The target is nucleoside 2-deoxyribosyltransferase from Calditrichota.

Target sequence: MLDEAKKMPLAYLAGAMEHAPDRGAAWRAEMAAFLTHELGHRVFNPCVEELNILRPEERAQLSAWKRSDLPRFREAVRKLIHTDLNTLLNEVDYVVCLWDRHVLRGGGTHGELTMAHYHGIPVYLVAGMPIPEISSWILGCTTEVFTDFGELKAYLRERYR

Starting binder sequence: SAEEVFRGEKETLELLTVLFAAKNTGTEEELEEAKEKTLKVAKQFGDAAKENGDPDDYEEYKNLVKAIDKIVSEPKN

Predicted complex (target, then binder):
Amino acid sequence: MLDEAKKMPLAYLAGAMEHAPDRGAAWRAEMAAFLTHELGHRVFNPCVEELNILRPEERAQLSAWKRSDLPRFREAVRKLIHTDLNTLLNEVDYVVCLWDRHVLRGGGTHGELTMAHYHGIPVYLVAGMPIPEISSWILGCTTEVFTDFGELKAYLRERYR
Amino acid sequence: SAEEVFRGEKETLELLTVLFAAKNTGTEEELEEAKEKTLKVAKQFGDAAKENGDPDDYEEYKNLVKAIDKIVSEPKN
Repeated sequence: MLDEAKKMPLAYLAGAMEHAPDRGAAWRAEMAAFLTHELGHRVFNPCVEELNILRPEERAQLSAWKRSDLPRFREAVRKLIHTDLNTLLNEVDYVVCLWDRHVLRGGGTHGELTMAHYHGIPVYLVAGMPIPEISSWILGCTTEVFTDFGELKAYLRERYR
Repeated sequence: SAEEVFRGEKETLELLTVLFAAKNTGTEEELEEAKEKTLKVAKQFGDAAKENGDPDDYEEYKNLVKAIDKIVSEPKN
């Protein structure tokens, strides 16, 4: 007797947003295209999902609230934090992370990789900077480290054949 | 308006994935069609950001256009 239909894996695309030039949109879109069209996987793209979580007025006001209305800022950002972490911890099958110098200016990716590792969720990291310069803590959170996206794609094709 | 900026950004981001799919597995016609559609929607995003006086969103638009042009000009892999 064959197994019943299985739910396709869900990938979380972690990396810099706030401090990346295009908020990390291009690499996430490229990876999402690979994952969905070649592997049939599902994708949680935080760049896109942020716009499903926040209202237009919240999105427009975040920078101003960060400077002058921390309670409102916190309330809006907590919606992002809670959705992202609930998805990561309860639905995500693996994390794909681009770790470049832009990620060093923020903290969200650090927290996501730590939470993923601690909860037994594989972390596949693409090094966008020299591996010896990446934090020991972060390298300790990884399942596999790759020097470019080509290596990662090859690994995933084999892993999910 | 803020709503127009928001909607334009969301549509542009969603179309980027479609564009990469067309680049990787599509015909030249499919890639050109996807490029034309993505740039049109990205321009709507950029126009809305400029009209709304939002320099961060306008900078994002410019960077997205650069990314779109790069996608189309690079060899297929």

All structures and binding outcomes here are computational predictions, and none has been measured.

## Design 1: K10S/L64R/A67Y

K10S/L64R/A67Y sharply decreases predicted affinity relative to the starting binder, which remains the baseline. Originally, K10 in binder helix 1 rests against target L51 and hydrogen-bonds to N52, while L64 and A67 in binder helix 3 only graze the target. The mutant cannot be placed reliably on the target, so its contacts cannot tell us which mutation is responsible.

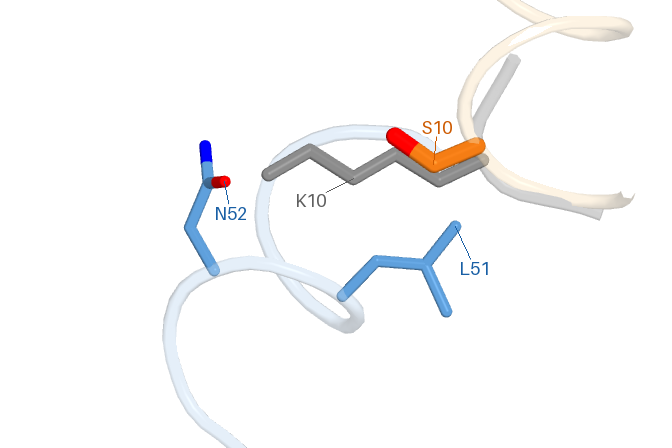
K10S is shown beside target L51 and N52, with the old side chain gray, the new one orange and target residues blue. The close-ups each come from a single predicted structure, whose polar contacts are dashed; the text counts only contacts that most of the models share.

## Design 2: F6V/T25Y/D54L

F6V/T25Y/D54L gives a large predicted gain. Two binder positions that lacked steady contacts now join the interface: Y25 in helix 1 lies against target F34, H37 and E38 and hydrogen-bonds to E38, and loop residue L54 meets target A60. The smaller V6 keeps target P56 and R59 but gives up the target's L51, L54 and R55. The added contacts plausibly outweigh those lost, although the three contributions are not separated here. This design becomes the baseline.

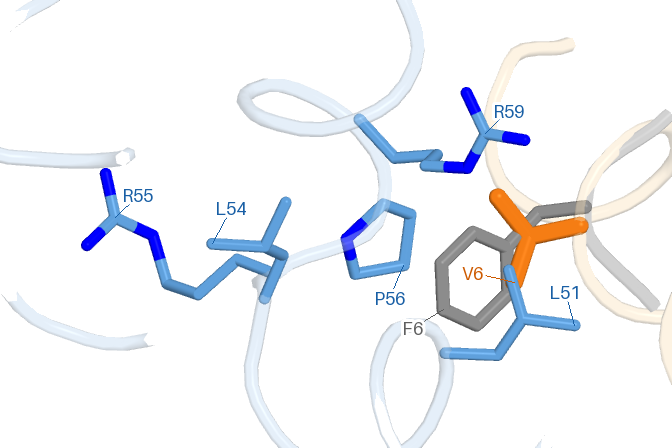
F6V is shown with target L51, L54, R55, P56 and R59.

## Design 3: E3L/E9D/N63F

With E3L/E9D/N63F, predicted affinity decreases greatly. Aspartate is one carbon shorter than glutamate, and binder D9 no longer makes the salt bridge to target R59. In helix 3, phenylalanine cannot reproduce the hydrogen bond from binder N63 to the backbone of target P21. Binder L3 also loses most of its contact with target P56, so all three mutations may contribute.

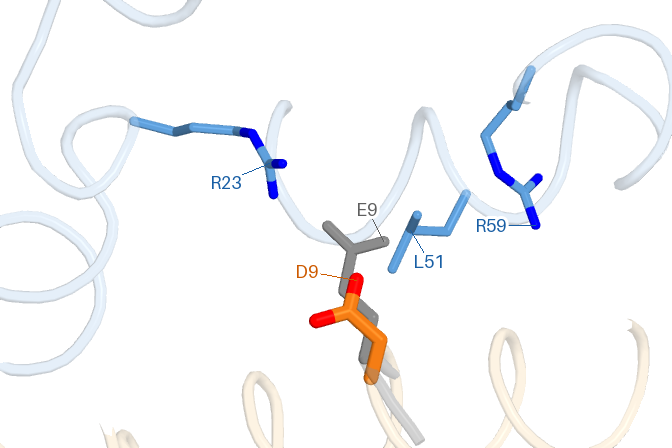
E9D appears with target R23, L51 and R59.

## Design 4: Y25R

Y25R alone causes a large predicted loss. Arginine might seem a natural partner for target E38, but it only brushes that residue and loses the tyrosine's hydrogen bond and its packing against target F34 and H37. Complementary charge appears to be no substitute for a ring that fits this helical surface.

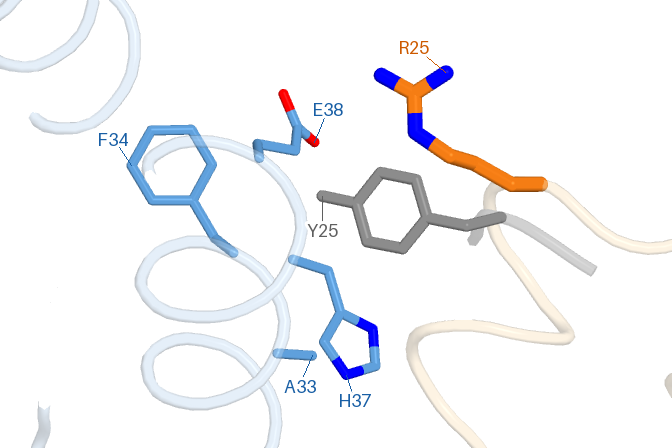
Y25R is shown facing target A33, F34, H37 and E38.

## Design 5: T17Y/F20K/N63I

T17Y/F20K/N63I strongly decreases predicted affinity. Helix 1 actually acquires polar contacts, with binder Y17 hydrogen-bonding to target T36 and binder K20 pairing with target E30. However, position 20 loses target A26, and binder I63 touches target P21 and D22 without the backbone hydrogen bond. Polar groups must shed water to pair, so the new bonds may be worth less than the contacts given up.

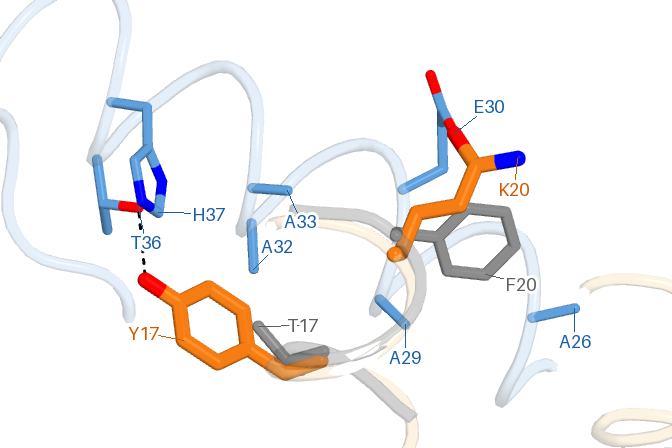
T17Y and F20K are shown with target A26, A29, E30, A32, A33 and T36.

## Design 6: E3D/F20D/Y61M

E3D/F20D/Y61M brings a predicted loss. Binder F20 covers target A26, A29 and E30, whereas D20 puts a negative charge next to that same glutamate. Repulsion is a reasonable explanation, but it is not isolated: binder D3 also loses target P56, and M61 in binder helix 3 loses a marginal contact with target R59.

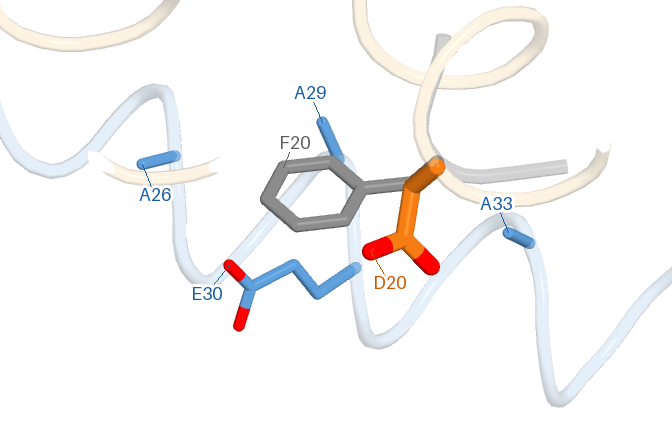
F20D appears beside target A26, A29, E30 and A33.

## Design 7: Y25I

The single mutation Y25I decreases predicted affinity by a wide margin. Isoleucine keeps none of the tyrosine's contacts with target F34, H37 and E38. Together with Y25R, this shows how much the baseline depends on position 25. Hydrophobicity alone seems insufficient, probably because a short, branched side chain lacks the reach and flat face of a ring.

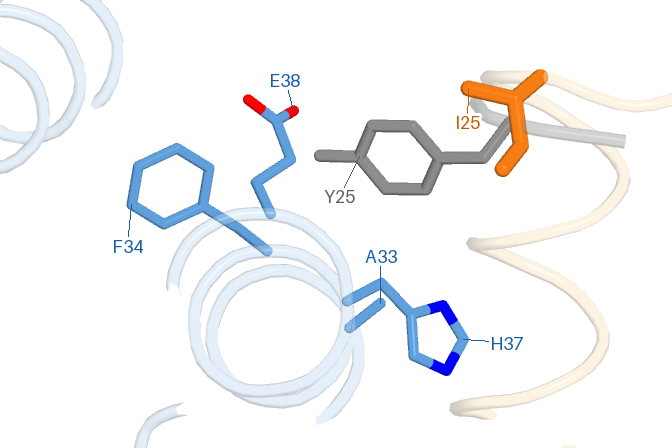
Y25I is drawn with target A33, F34, H37 and E38.

## Design 8: K10H/T17V/Y25H

K10H/T17V/Y25H leaves predicted affinity about the same, and the baseline stands. Binder H10 keeps target L51 and binder H25 keeps target E38, but both positions lose their hydrogen bonds. Valine is close to threonine in shape, and binder V17 adds target A29 to its neighbors A32 and A33. This nonpolar packing, or new salt bridges from binder E9 and D57 to target R23, may offset the losses.

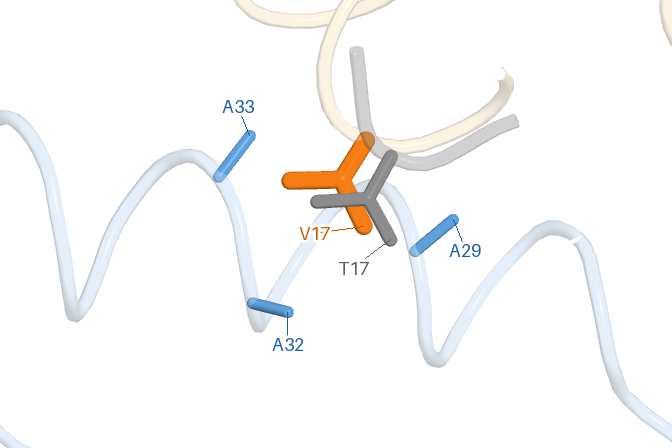
T17V is shown against target A29, A32 and A33.

## Design 9: E9Q/Y25K/N63W

For E9Q/Y25K/N63W, the result is a large predicted loss. The binder's neutral Q9 still touches target L51 but cannot form the salt bridge to R59, and binder K25 finds no steady partner. Binder W63 trades the hydrogen bond to target P21 for packing on target D22, R23 and A25. The whole binder shifts, consistent with several anchors being removed at once.

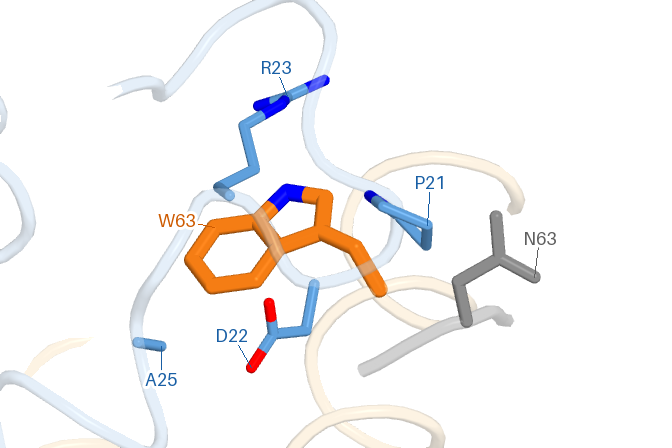
N63W appears with target P21, D22, R23 and A25.

## Design 10: L16I/N63W/L64A

L16I/N63W/L64A decreases predicted affinity steeply. Binder L16 sits on target A25 and A29, but its isomer isoleucine scarcely reaches A29. Binder W63 again lacks the backbone hydrogen bond, and A64 withdraws from an already faint contact. Since binder Y25 is still present, that residue evidently cannot sustain the interface alone.

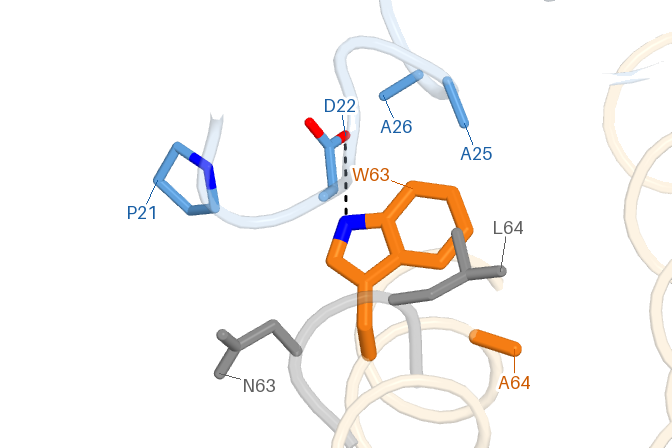
N63W and L64A are drawn with target P21, D22, A25 and A26.

## Design 11: D56G

D56G makes little difference to predicted affinity and is not carried forward. In binder helix 3, D56 touches target S63 and forms a salt bridge with target R67, and glycine removes both contacts. The pair appears dispensable, as surface salt bridges often are when water can solvate the separate charges.

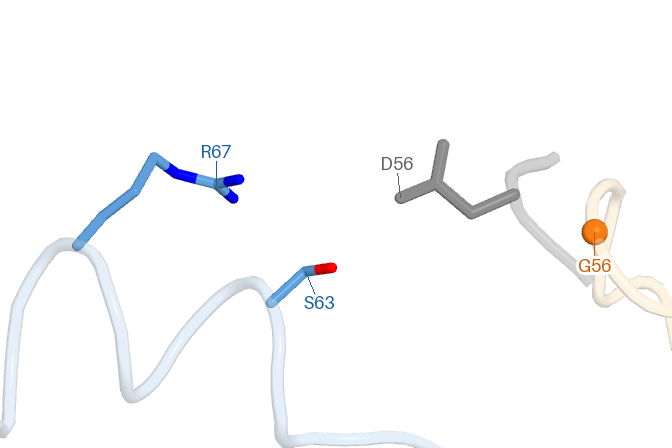
D56G is shown near target S63 and R67.

## Design 12: L13F

With L13F, predicted affinity is essentially unchanged, so the baseline keeps leucine. In the middle of binder helix 1, L13 contacts target C47 and V48, and phenylalanine extends this to target A25 and L51. Contacts disappear elsewhere, including binder L16 with target A29 and binder Y25 with target F34. The larger ring may simply redistribute the packing.

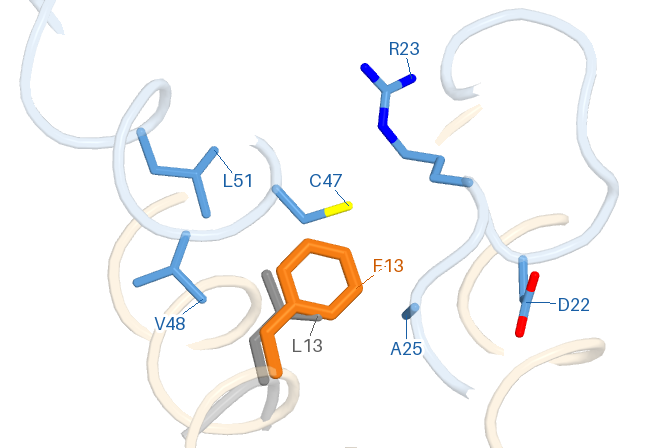
L13F appears among target A25, C47, V48 and L51.

## Design 13: K10T/F20M/N24K

K10T/F20M/N24K decreases predicted affinity. Binder K24 gains a salt bridge with target E38, but also approaches the target's positively charged K153 and R157, which may cancel the benefit. Meanwhile, the short T10 loses the hydrogen bond to target N52 and most of its hold on target L51, and binder M20 misses target A26.

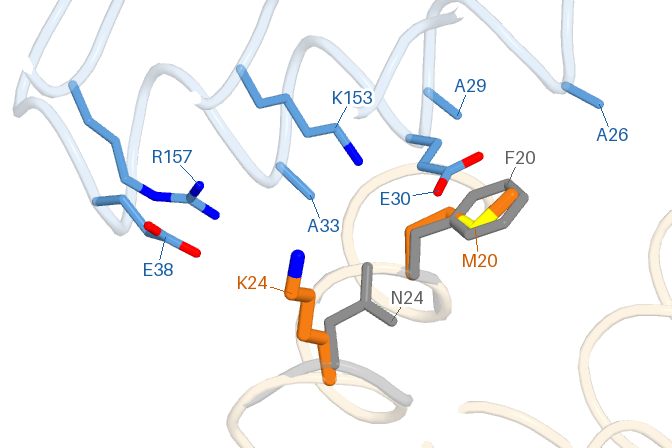
F20M and N24K are shown with target A26, A29, E30, E38, K153 and R157.

## Design 14: E60L

E60L produces a predicted gain and joins the baseline. In helix 3, binder E60 forms a salt bridge with target R23, while leucine instead lies against both D22 and R23 of that target loop. The arginine now pairs with binder E9 and D57. A likely reading is that leucine adds packing while other acidic residues take over the charge pairing.

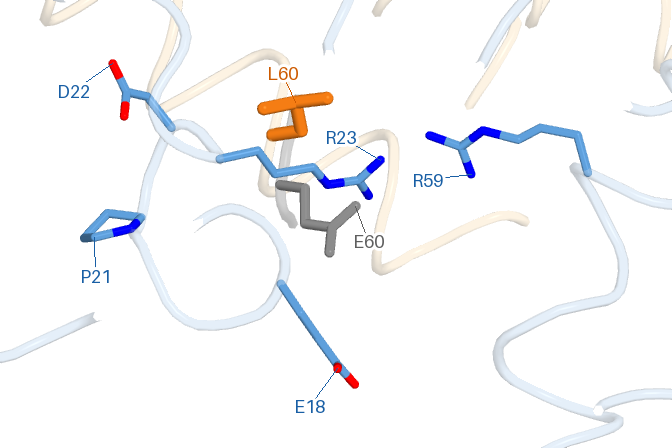
E60L is drawn with target E18, P21, D22, R23 and R59.

## Design 15: L13F

On the baseline containing L60, L13F gives no appreciable predicted change and is set aside. The ring keeps target C47 and adds target A25 and L51, but loses target V48, which binder E14 now touches. In both backgrounds, position 13 accommodates extra bulk without evident benefit.

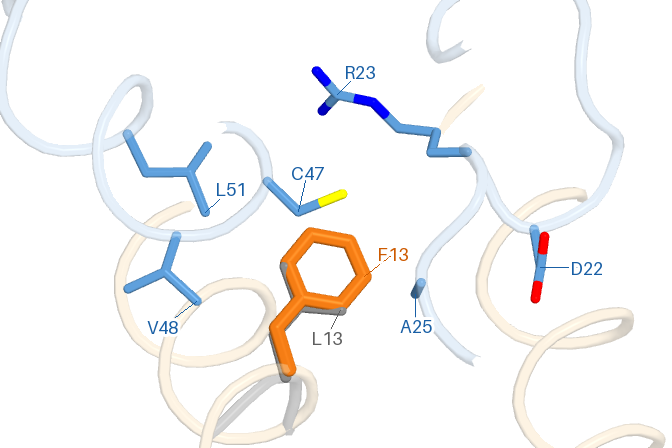
L13F is shown with target D22, R23, A25, C47, V48 and L51.

## Design 16: A2E/F20V/Y25F

A2E/F20V/Y25F holds predicted affinity roughly level, leaving the baseline as it is. Binder F25 retains the packing on target H37 and E38 without the hydrogen bond, suggesting that the ring matters more than the hydroxyl. Compensation is possible, however, because binder E2 adds target A60 and binder V20 exchanges target A26 for A33.

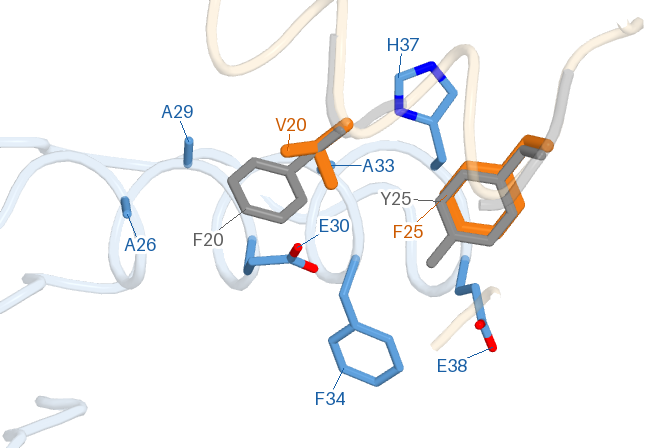
F20V and Y25F appear along target A26, A29, E30, A33, H37 and E38.

## Design 17: E9M/N24H/N63Y

E9M/N24H/N63Y is about neutral for predicted affinity and is not retained. Binder M9 keeps target L51 but loses salt bridges to target R23 and R59, and binder Y63 touches target P21 and D22 without the backbone hydrogen bond. New interactions may compensate: binder H24 hydrogen-bonds to target E30, binder D56 makes a backbone hydrogen bond with target R23, and binder D57 pairs with target R59. The binder's E9 and N63 are therefore replaceable in at least one setting.

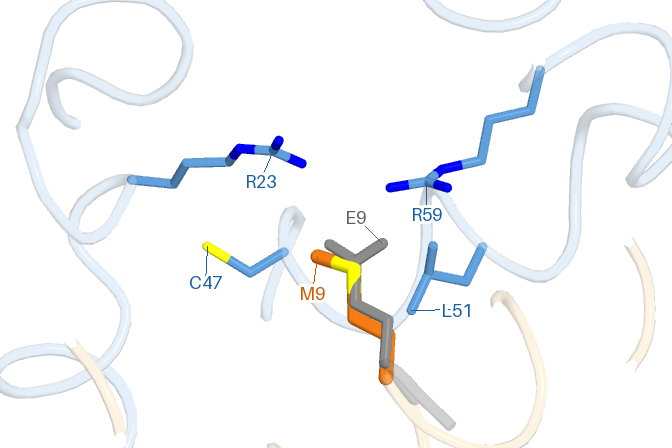
E9M is drawn beside target R23, C47, L51 and R59.

## Design 18: A2L/F20A/D57L

A2L/F20A/D57L increases predicted affinity and becomes the baseline. At the start of helix 1, binder L2 extends beyond target P56 to E57 and A60. Binder A20 keeps only target E30, but that glutamate gains a salt bridge from binder K23 and a hydrogen bond from binder N24, perhaps because removing the ring makes room. Binder L57 gives up the salt bridge to target R23 and only skims the surface. The predicted gain can be assigned only to the combination.

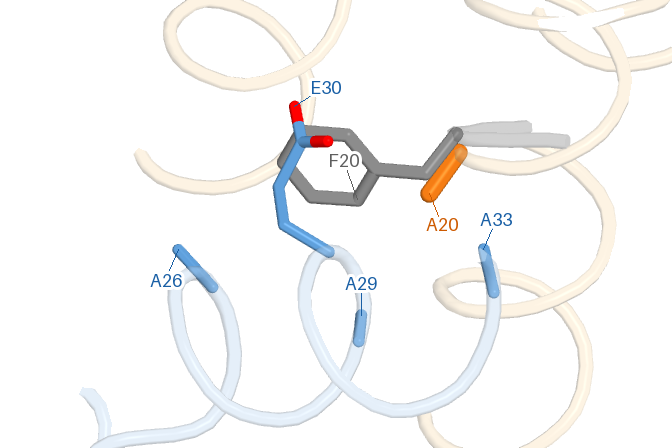
F20A is shown with target A26, A29, E30 and A33.

## Design 19: Y25F/L54I/L60F

Y25F/L54I/L60F leads to a large predicted loss. Binder F25 lies against target F34, H37 and E38 but loses the hydrogen bond to E38. Binder I54 still meets target A60, and binder F60 still meets target D22 and R23. These contacts do not explain the size of the effect. Because Y25F is tolerated in design 16, either the hydroxyl matters more here or the altered shapes at 54 and 60 may fit less well.

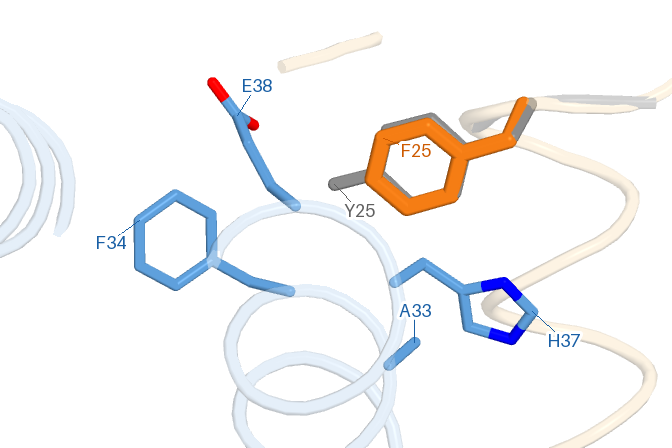
Y25F appears against target A33, F34, H37 and E38.

## What the target wants from a binder

The best overall is design 18, which carries A2L/F6V/F20A/T25Y/D54L/D57L/E60L and shows a large predicted gain over the start.

Final binder sequence: SLEEVVRGEKETLELLTVLAAAKNYGTEEELEEAKEKTLKVAKQFGDAAKENGLPDLYELYKNLVKAIDKIVSEPKN

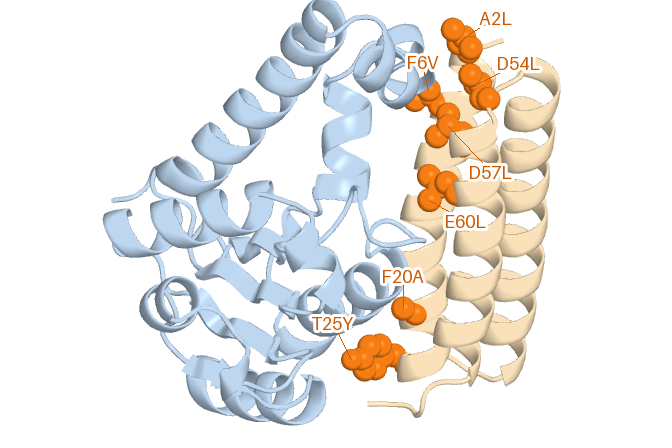
The final complex shows the target in pale blue and the binder in pale orange, with side chains that differ from the start as orange spheres.

The predictions most clearly favor a ring at binder position 25, preferably tyrosine, against target H37 and E38, and leucine at binder position 60 against target D22 and R23. Support for the binder's leucines at 2 and 54, near target A60, and its smaller residues at 6 and 20 comes only from combinations.

The favored helix 1 presents L13, L16 and T17 to the target's C47 and exposed alanines. Binder E9, K10 and N63 provide polar links to target R59, N52 and the P21 backbone, respectively. They are sensible to keep, although each can be replaced in some combination.

The predictions disfavor arginine or isoleucine at binder position 25. Less directly, they argue against an acid at 20 beside target E30, or a lysine at 24 near target K153 and R157. Extra bulk at binder position 13 and the salt bridge from position 56 bring little predicted benefit.